The binder covers a long, largely hydrophobic surface formed by helices and nearby strands and loops of a WXG100 family type VII secretion target from Nocardia. All structures and binding effects here are computed, and only experiments could confirm them.

Target sequence: MPTPIEVLNWDVSGLQAVADNATRIAEAIITASNTMHGTIYSLGWKGDARSAAEGRADREQAQMRAIATAYDDLSTACAGAARDMAHAISEIRTILQHYVALPVTVGDDWSISGARGHGA

Starting binder, a 90-residue minibinder: MSEKEELEEQLEELEEILEEIYDSFESAEKAFDNVKKKIKERAKDDEEDEESAEVRIKILDRNKKKMDKILEIIEELKEVLKEREEAEKS

This is the structural model for those sequences.
């Protein structure tokens, strides 16, 4: 059962690391794809051999770019999840800090306890 | 508004925030599945990529498992907040 202290200490760095790595992988795939494509186009093929080589290079580039796009989407989704979780932790901290000067306490089971005040 | 009523209202706001987090994590889960799908599709057409695909999928599954643990904790927190709310009605 997650307590307030446990929630405040949630570690989102793993999701951000996944997002950062996915971006690096996508960039590496794009670079490799462009290098492969350019290399094949520069080899000086002629006639039917040129048409076949260029067609294959185009198909491989498209397939590699589809994978790179999927990694970019993963990066965006993981970064968004990490950001939303960090925001939630900040909101929880703000809620808990608001009541620190009042005679109420939020327990480990999220129950609210304490005196209603000092004489009211 | 009493101090208790204020705090209850803020905990209800937290439940809404948790729903938004859950949606964000579901989107991340779908993105993991899509990357795996694309890797598998390429490996089917190119057998020299099959061993590399297996390694990349294993890494993706390990990272997805970390996310799934966070989702599990979020579900538990939603249940605790609902149980707290129900206990106060009694």
């Amino acid at each position: 059962m997650p307590t307030p202290i446990e929630v405040l200490n949630w570690d989102v760095s793993g999701l951000q690391a996944v997002a950062d790595n996915a971006t690096r992988i996508a960039e590496a795939i794009i670079t490799a794809s462009n290098t492969m494509h350019g290399t094949i186009y520069s080899l000086g093929w002629k006639g039917d051999a040129r048409s076949a080589a260029e067609g294959r290079a185009d198909r491989e580039q498209a397939q590699m770019r589809a994978i790179a796009t999927a990694y970019d989407d993963l990066s965006t989704a993981c970064a968004g999840a990490a950001r939303d979780m960090a925001h939630a932790i900040s909101e929880i901290r703000t809620i808990l800090q608001h009541y620190v000067a009042l005679p109420v306490t939020v327990g480990d089971d999220w129950s609210i306890s304490g005196a209603r005040g000092h004489g009211a | 508004m009493s101090e208790k009523e204020e705090l209850e209202e803020q905990l209800e706001e937290l439940e809404e925030i948790l729903e938004e987090i859950y949606d964000s994590f579901e989107s991340a889960e779908k993105a993991f599945d899509n990357v795996k799908k694309k890797i598998k599709e390429r490996a089917k057409d190119d057998e020299e990529d099959e061993e590399s695909a297996e390694v990349r999928i294993k890494i993706l599954d390990r990272n997805k498992k970390k996310m799934d643990k966070i989702l599990e904790i979020i579900e538990e927190l939603k249940e605790v907040l609902k149980e707290r709310e129900e206990a106060e009605k009694s």

## Round 1

Binder helix 1 sets F25 against target L15, A81 and M85, A28 against A77 and C78, and F32 against V18, L74 and C78. What does F25Y+A28P+F32W do?

Result: Predicted affinity is far lower, with no reliable placement. Proline may disrupt the helix, and larger rings may crowd the interface.

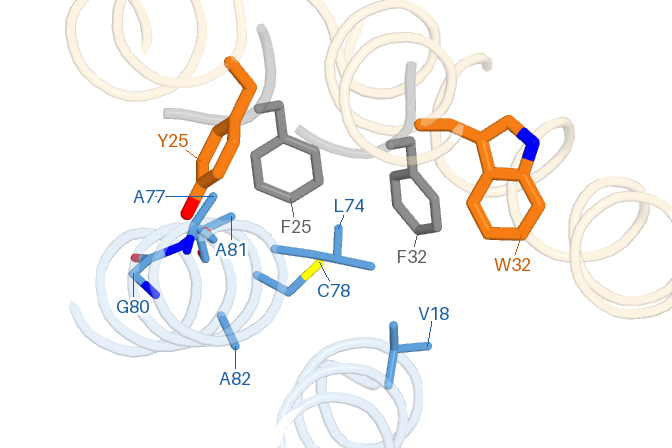
F25Y+F32W on the earlier pose near target V18, L74 and A81, with old side chains gray, new ones orange and target residues blue. Throughout, dashed lines are the polar contacts of just the one model drawn; the text follows the consensus of the predictions, so the two can differ.

## Round 2

Early in binder helix 1, E3 meets target L102, while L7 meets Y99, V106 and I112. How does E3L+L7V fare?

Result: It is a much poorer predicted binder, with no dependable pose to reveal why. Valine's weak preference for helices might contribute.

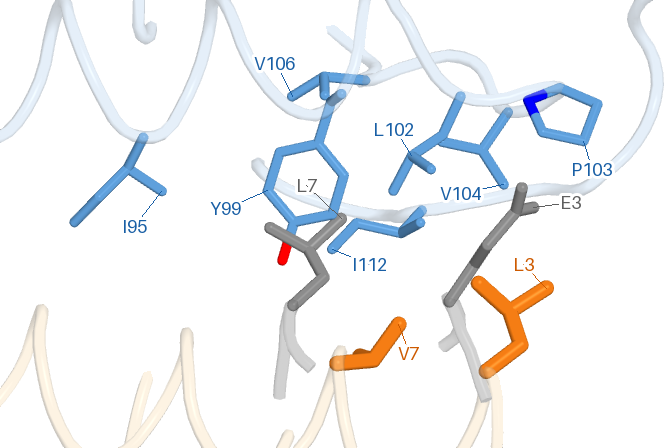
E3L+L7V near target Y99, L102 and I112.

## Round 3

Binder I21, midway along helix 1, contacts target D84, M85 and A88; L60 in helix 2 grazes Y71 and L74. What about I21L+L60M?

Result: Predicted binding hardly changes. L21 loses target A88 while M60 settles against Y71, plausibly an even hydrophobic trade.

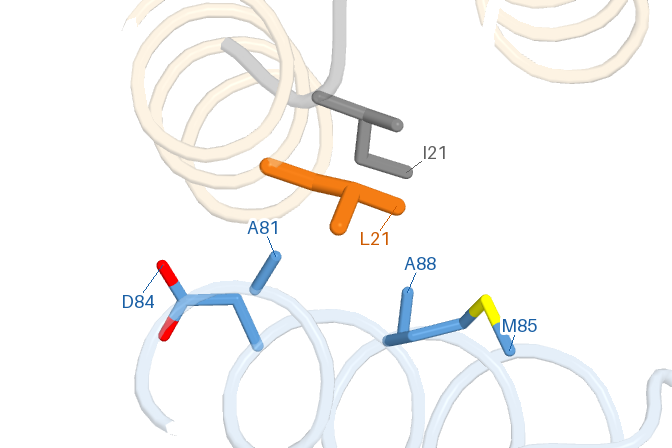
I21L beside target D84, M85 and A88.

## Round 4

Binder E6 brushes target Y99, I17 contacts A88 and E91, and L81 in helix 2 rests on W110. How does E6K+I17V+L81E compare?

Result: It comes out far behind in the prediction. V17 loses target E91 and E81 leaves W110, perhaps because a charged group suits that ring poorly.

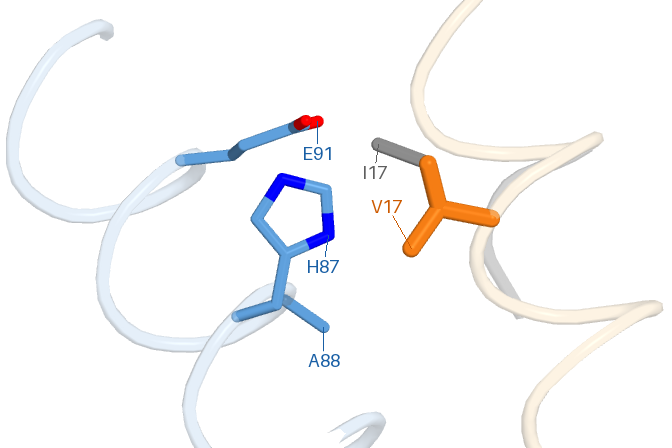
I17V beside target H87, A88 and E91.

## Round 5

Binder I21 lies against target D84, M85 and A88, while S52 in helix 2 has no lasting contact. What follows from I21V+S52E?

Result: The pair is predicted to strengthen binding and is carried forward. V21 loses target A88, but binder I17, K38 and I39 gain H87, I67 and Y71, respectively. Smaller valine may let the helix settle, though E52, still off the interface, could contribute.

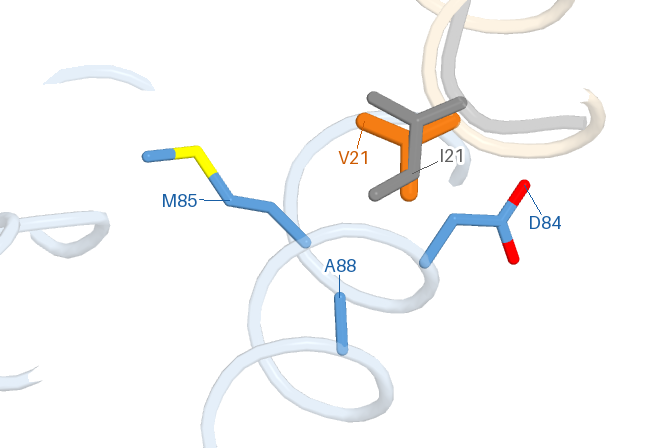
I21V beside target D84, M85 and A88.

## Round 6

Along binder helix 1, E8 touches target I112, I17 touches H87, A88 and E91, and R42 forms a salt bridge with E60. What does E8I+I17G+R42E do?

Result: It is expected to hurt badly. The binder shifts, I8 and G17 lose contact, and the salt bridge disappears. Glycine's missing side chain and a negative charge near target E60 are both plausible causes.

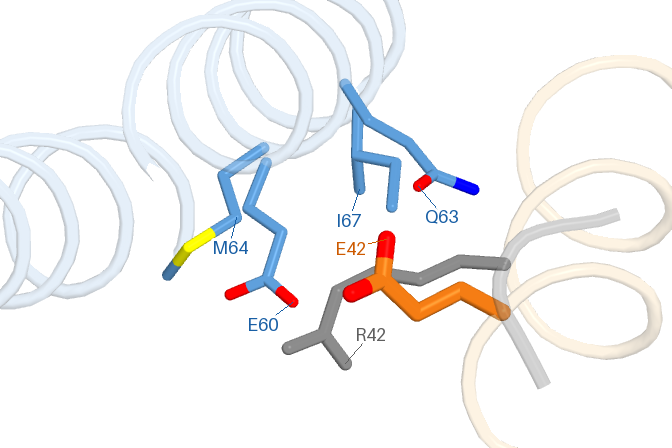
R42E near target E60, Q63 and I67.

## Round 7

Binder E3 contacts target L102, A31 contacts L74, and R42 pairs with E60. How does E3V+A31V+R42Y fare?

Result: Predicted affinity stays about level. Both valines add contacts, and Y42 hydrogen-bonds to target E60 and reaches M64. Losses elsewhere, including binder Q10's hydrogen bond to target Y99, may offset this.

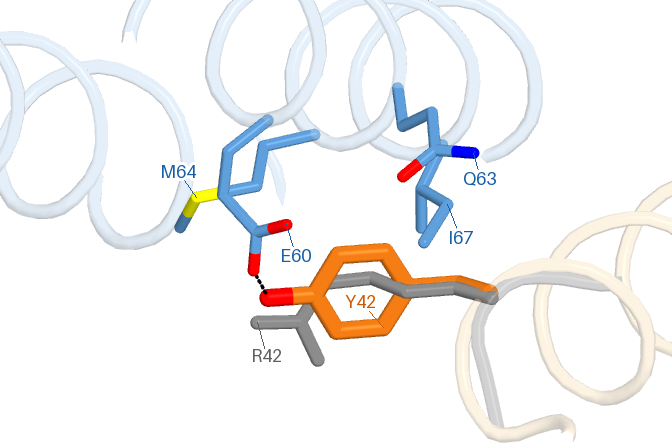
R42Y near target E60, M64 and I67.

## Round 8

Binder K4 touches target I112, V35 in helix 1 nestles against A70, Y71 and L74, and L81 meets W110. What about K4Q+V35K+L81M?

Result: The prediction puts it far behind, without a trustworthy pose. Burying lysine in a hydrophobic patch is a likely cost, though not tested alone.

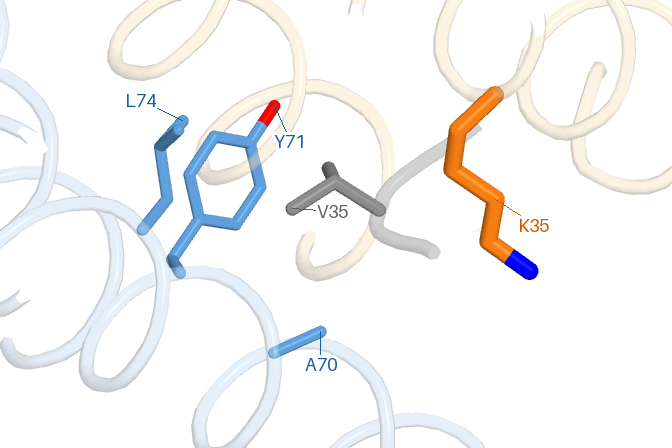
V35K on the earlier pose near target A70, Y71 and L74.

## Round 9

Binder K38 in helix 1 contacts target I67; in helix 2, R56 skims Y71 and R84 skims W110. How does K38N+R56Q+R84K compare?

Result: It is predicted to weaken binding. N38 keeps target I67 and Q56 reaches V18, but the binder shifts. Binder L7 loses V106 and I112, and binder E20 approaches the like-charged target D84, either of which may explain the drop.

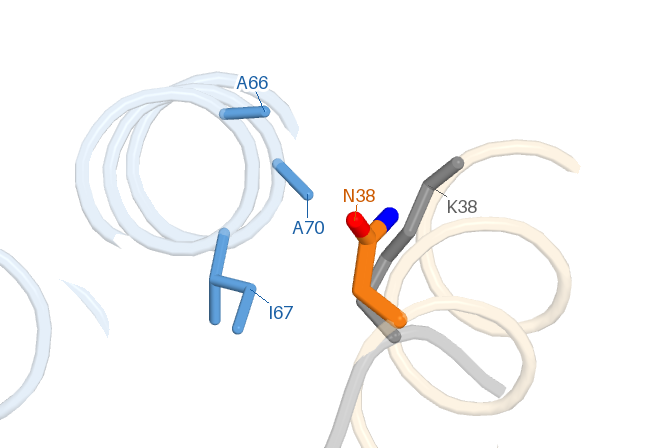
K38N near target A66, I67 and A70.

## Round 10

Binder L14 in helix 1 contacts target I92 and W110, and R56 grazes Y71. What does L14I+R56Q do?

Result: It roughly ties the best design so far in the prediction. I14 trades target W110 for I95, and Q56 hydrogen-bonds to Y71. Binder D46 and D49 approach target E60, where repulsion may cancel any gain.

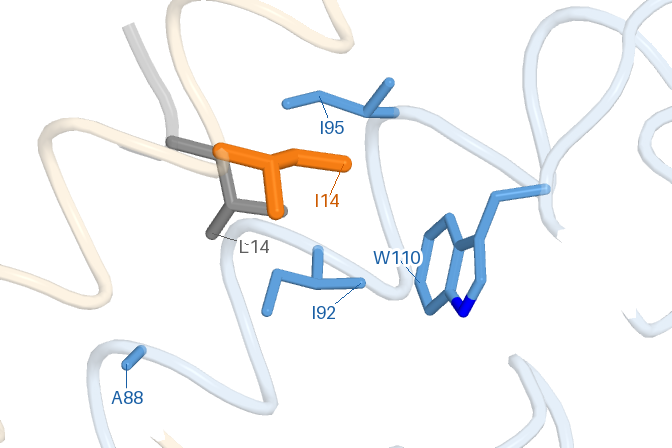
L14I near target I92, I95 and W110.

## Round 11

Binder L7 contacts target I95, Y99, V106 and I112, while R42 pairs with E60. How does L7T+R42K fare?

Result: Little change in binding is predicted. T7 still meets target Y99 and I112, and K42 preserves the salt bridge, so enough of each role apparently survives.

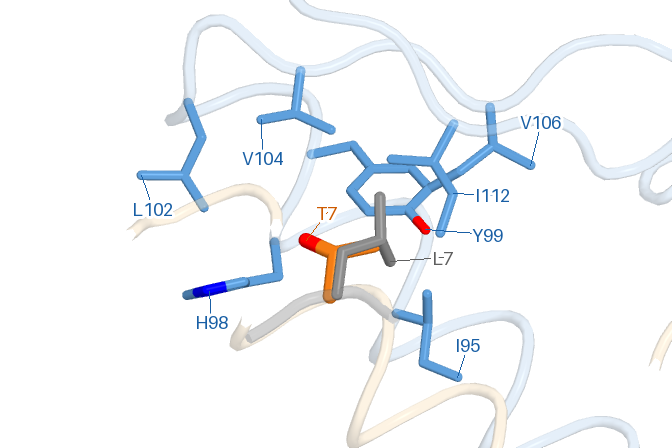
L7T near target Y99, V104 and I112.

## Round 12

Binder L7 sits among target I95, Y99, V106 and I112, and L77 in helix 2 rests on W110. What follows from L7H+L77A?

Result: Predicted affinity falls sharply. H7 keeps only target Y99 and I112, and A77 loses W110. Histidine may fit awkwardly, and alanine is probably too short to cover the tryptophan.

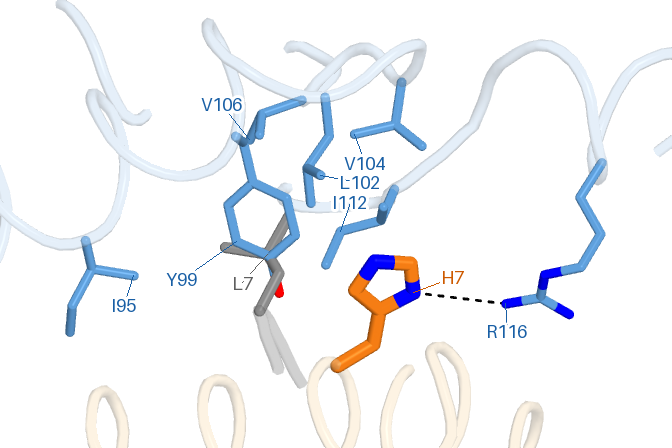
L7H near target Y99, V106 and I112.

## Round 13

In binder helix 1, Q10 touches target I95 and hydrogen-bonds to Y99, while L11 contacts W110 and I112. What about Q10I+L11K?

Result: This is a far poorer predicted binder. I10 cannot make that side-chain hydrogen bond, and K11 loses target W110 and only brushes I112, suggesting that charge is unwelcome there.

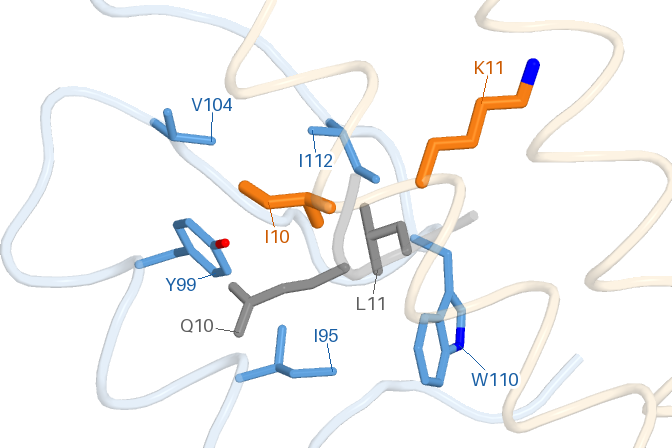
Q10I+L11K near target Y99, W110 and I112.

## Round 14

Binder Q10 hydrogen-bonds to target Y99, I17 contacts H87, A88 and E91, and R42 pairs with E60. How does Q10D+I17L+R42Y compare?

Result: It comes out ahead in the prediction and becomes the best design so far. D10 and L17 keep their predecessors' contacts, Y42 hydrogen-bonds to target E60 and adds M64, and binder E6 gains a backbone hydrogen bond to Y99. Tyrosine's ring and hydroxyl seem suited to this mixed surface, but round 7 also included R42Y without a gain, so credit belongs to the combination.

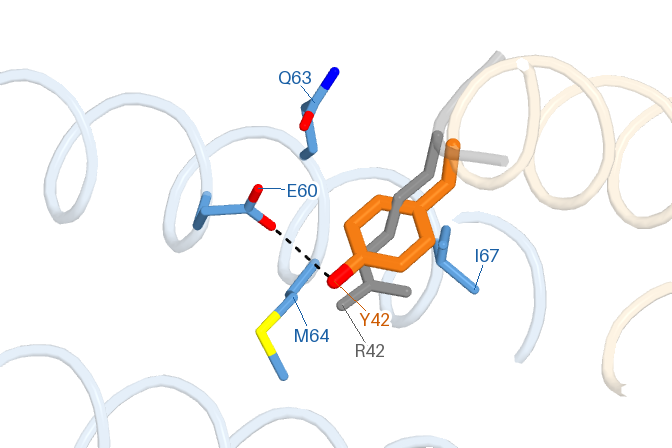
R42Y near target E60, Q63, M64 and I67.

## Round 15

Binder E3 contacts target L102 and V104 and pairs with R116; L7 meets Y99, V104, V106 and I112; F32 meets V18, L74 and C78. What does E3L+L7A+F32L do?

Result: Predicted affinity is essentially unchanged. L3 moves to target Y99, A7 keeps only its backbone hydrogen bond to Y99, and L32 just grazes L74. The contacts do not explain why so much loss is tolerated.

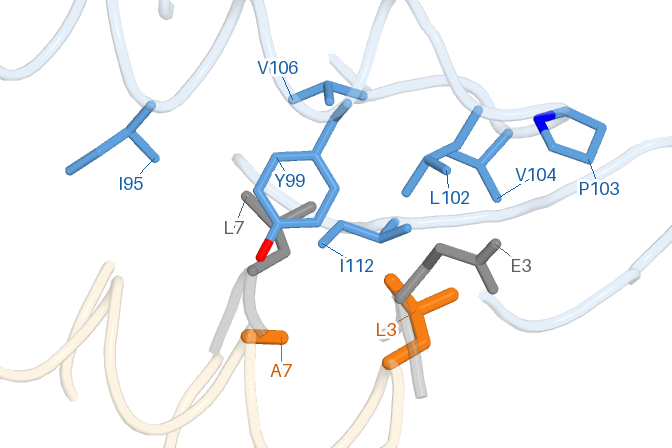
E3L+L7A near target Y99, L102 and I112.

## Round 16

Binder F25 lies against target L15, A81 and M85, and I74 in helix 2 against W10. How does F25K+I74D fare?

Result: It is expected to hurt greatly. Both new residues lose contact and the binder shifts, probably because these nonpolar sites cannot compensate for burying charges.

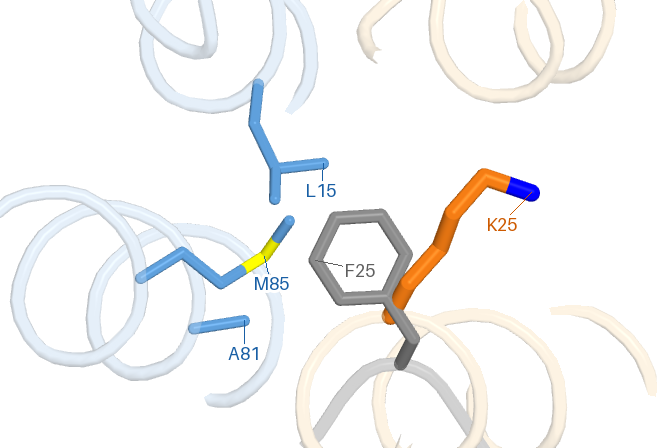
F25K near target L15, A81 and M85.

## What the predictions favor

The best design overall comes from round 14 and carries Q10D+I17L+I21V+R42Y+S52E: MSEKEELEEDLEELEELLEEVYDSFESAEKAFDNVKKKIKEYAKDDEEDEEEAEVRIKILDRNKKKMDKILEIIEELKEVLKEREEAEKS

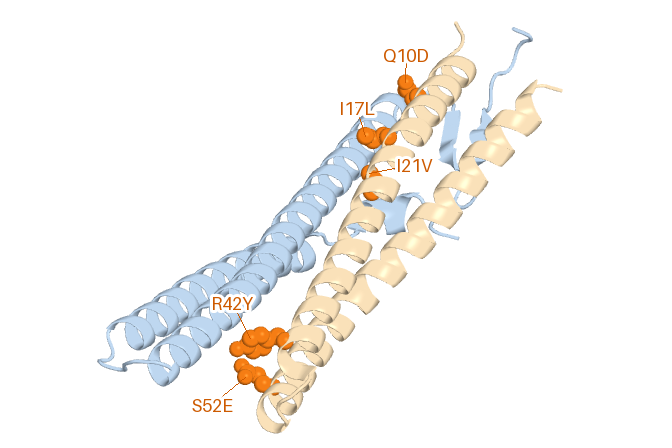
The final complex, with the target pale blue, the binder pale orange and substituted side chains as orange spheres.

The predictions favor a long hydrophobic stripe on binder helix 1: L11 and L14 at target W110, L17 at A88, compact V21 and aromatic F25 at M85, and V35 at Y71 and L74. On binder helix 2, they favor nonpolar I74, L77 and L81 covering target W10 and W110.

Polar partners complete the interface: aspartate or glutamine at binder position 10 for target Y99, and tyrosine, arginine or lysine at 42 for E60. Binder positions 7 and 32 can shrink in some combinations.

Avoid charges at binder positions 11, 25, 35, 74 and 81, an acid facing target E60, and proline or glycine within helix 1. These warnings are inferences, since every round changes several residues together.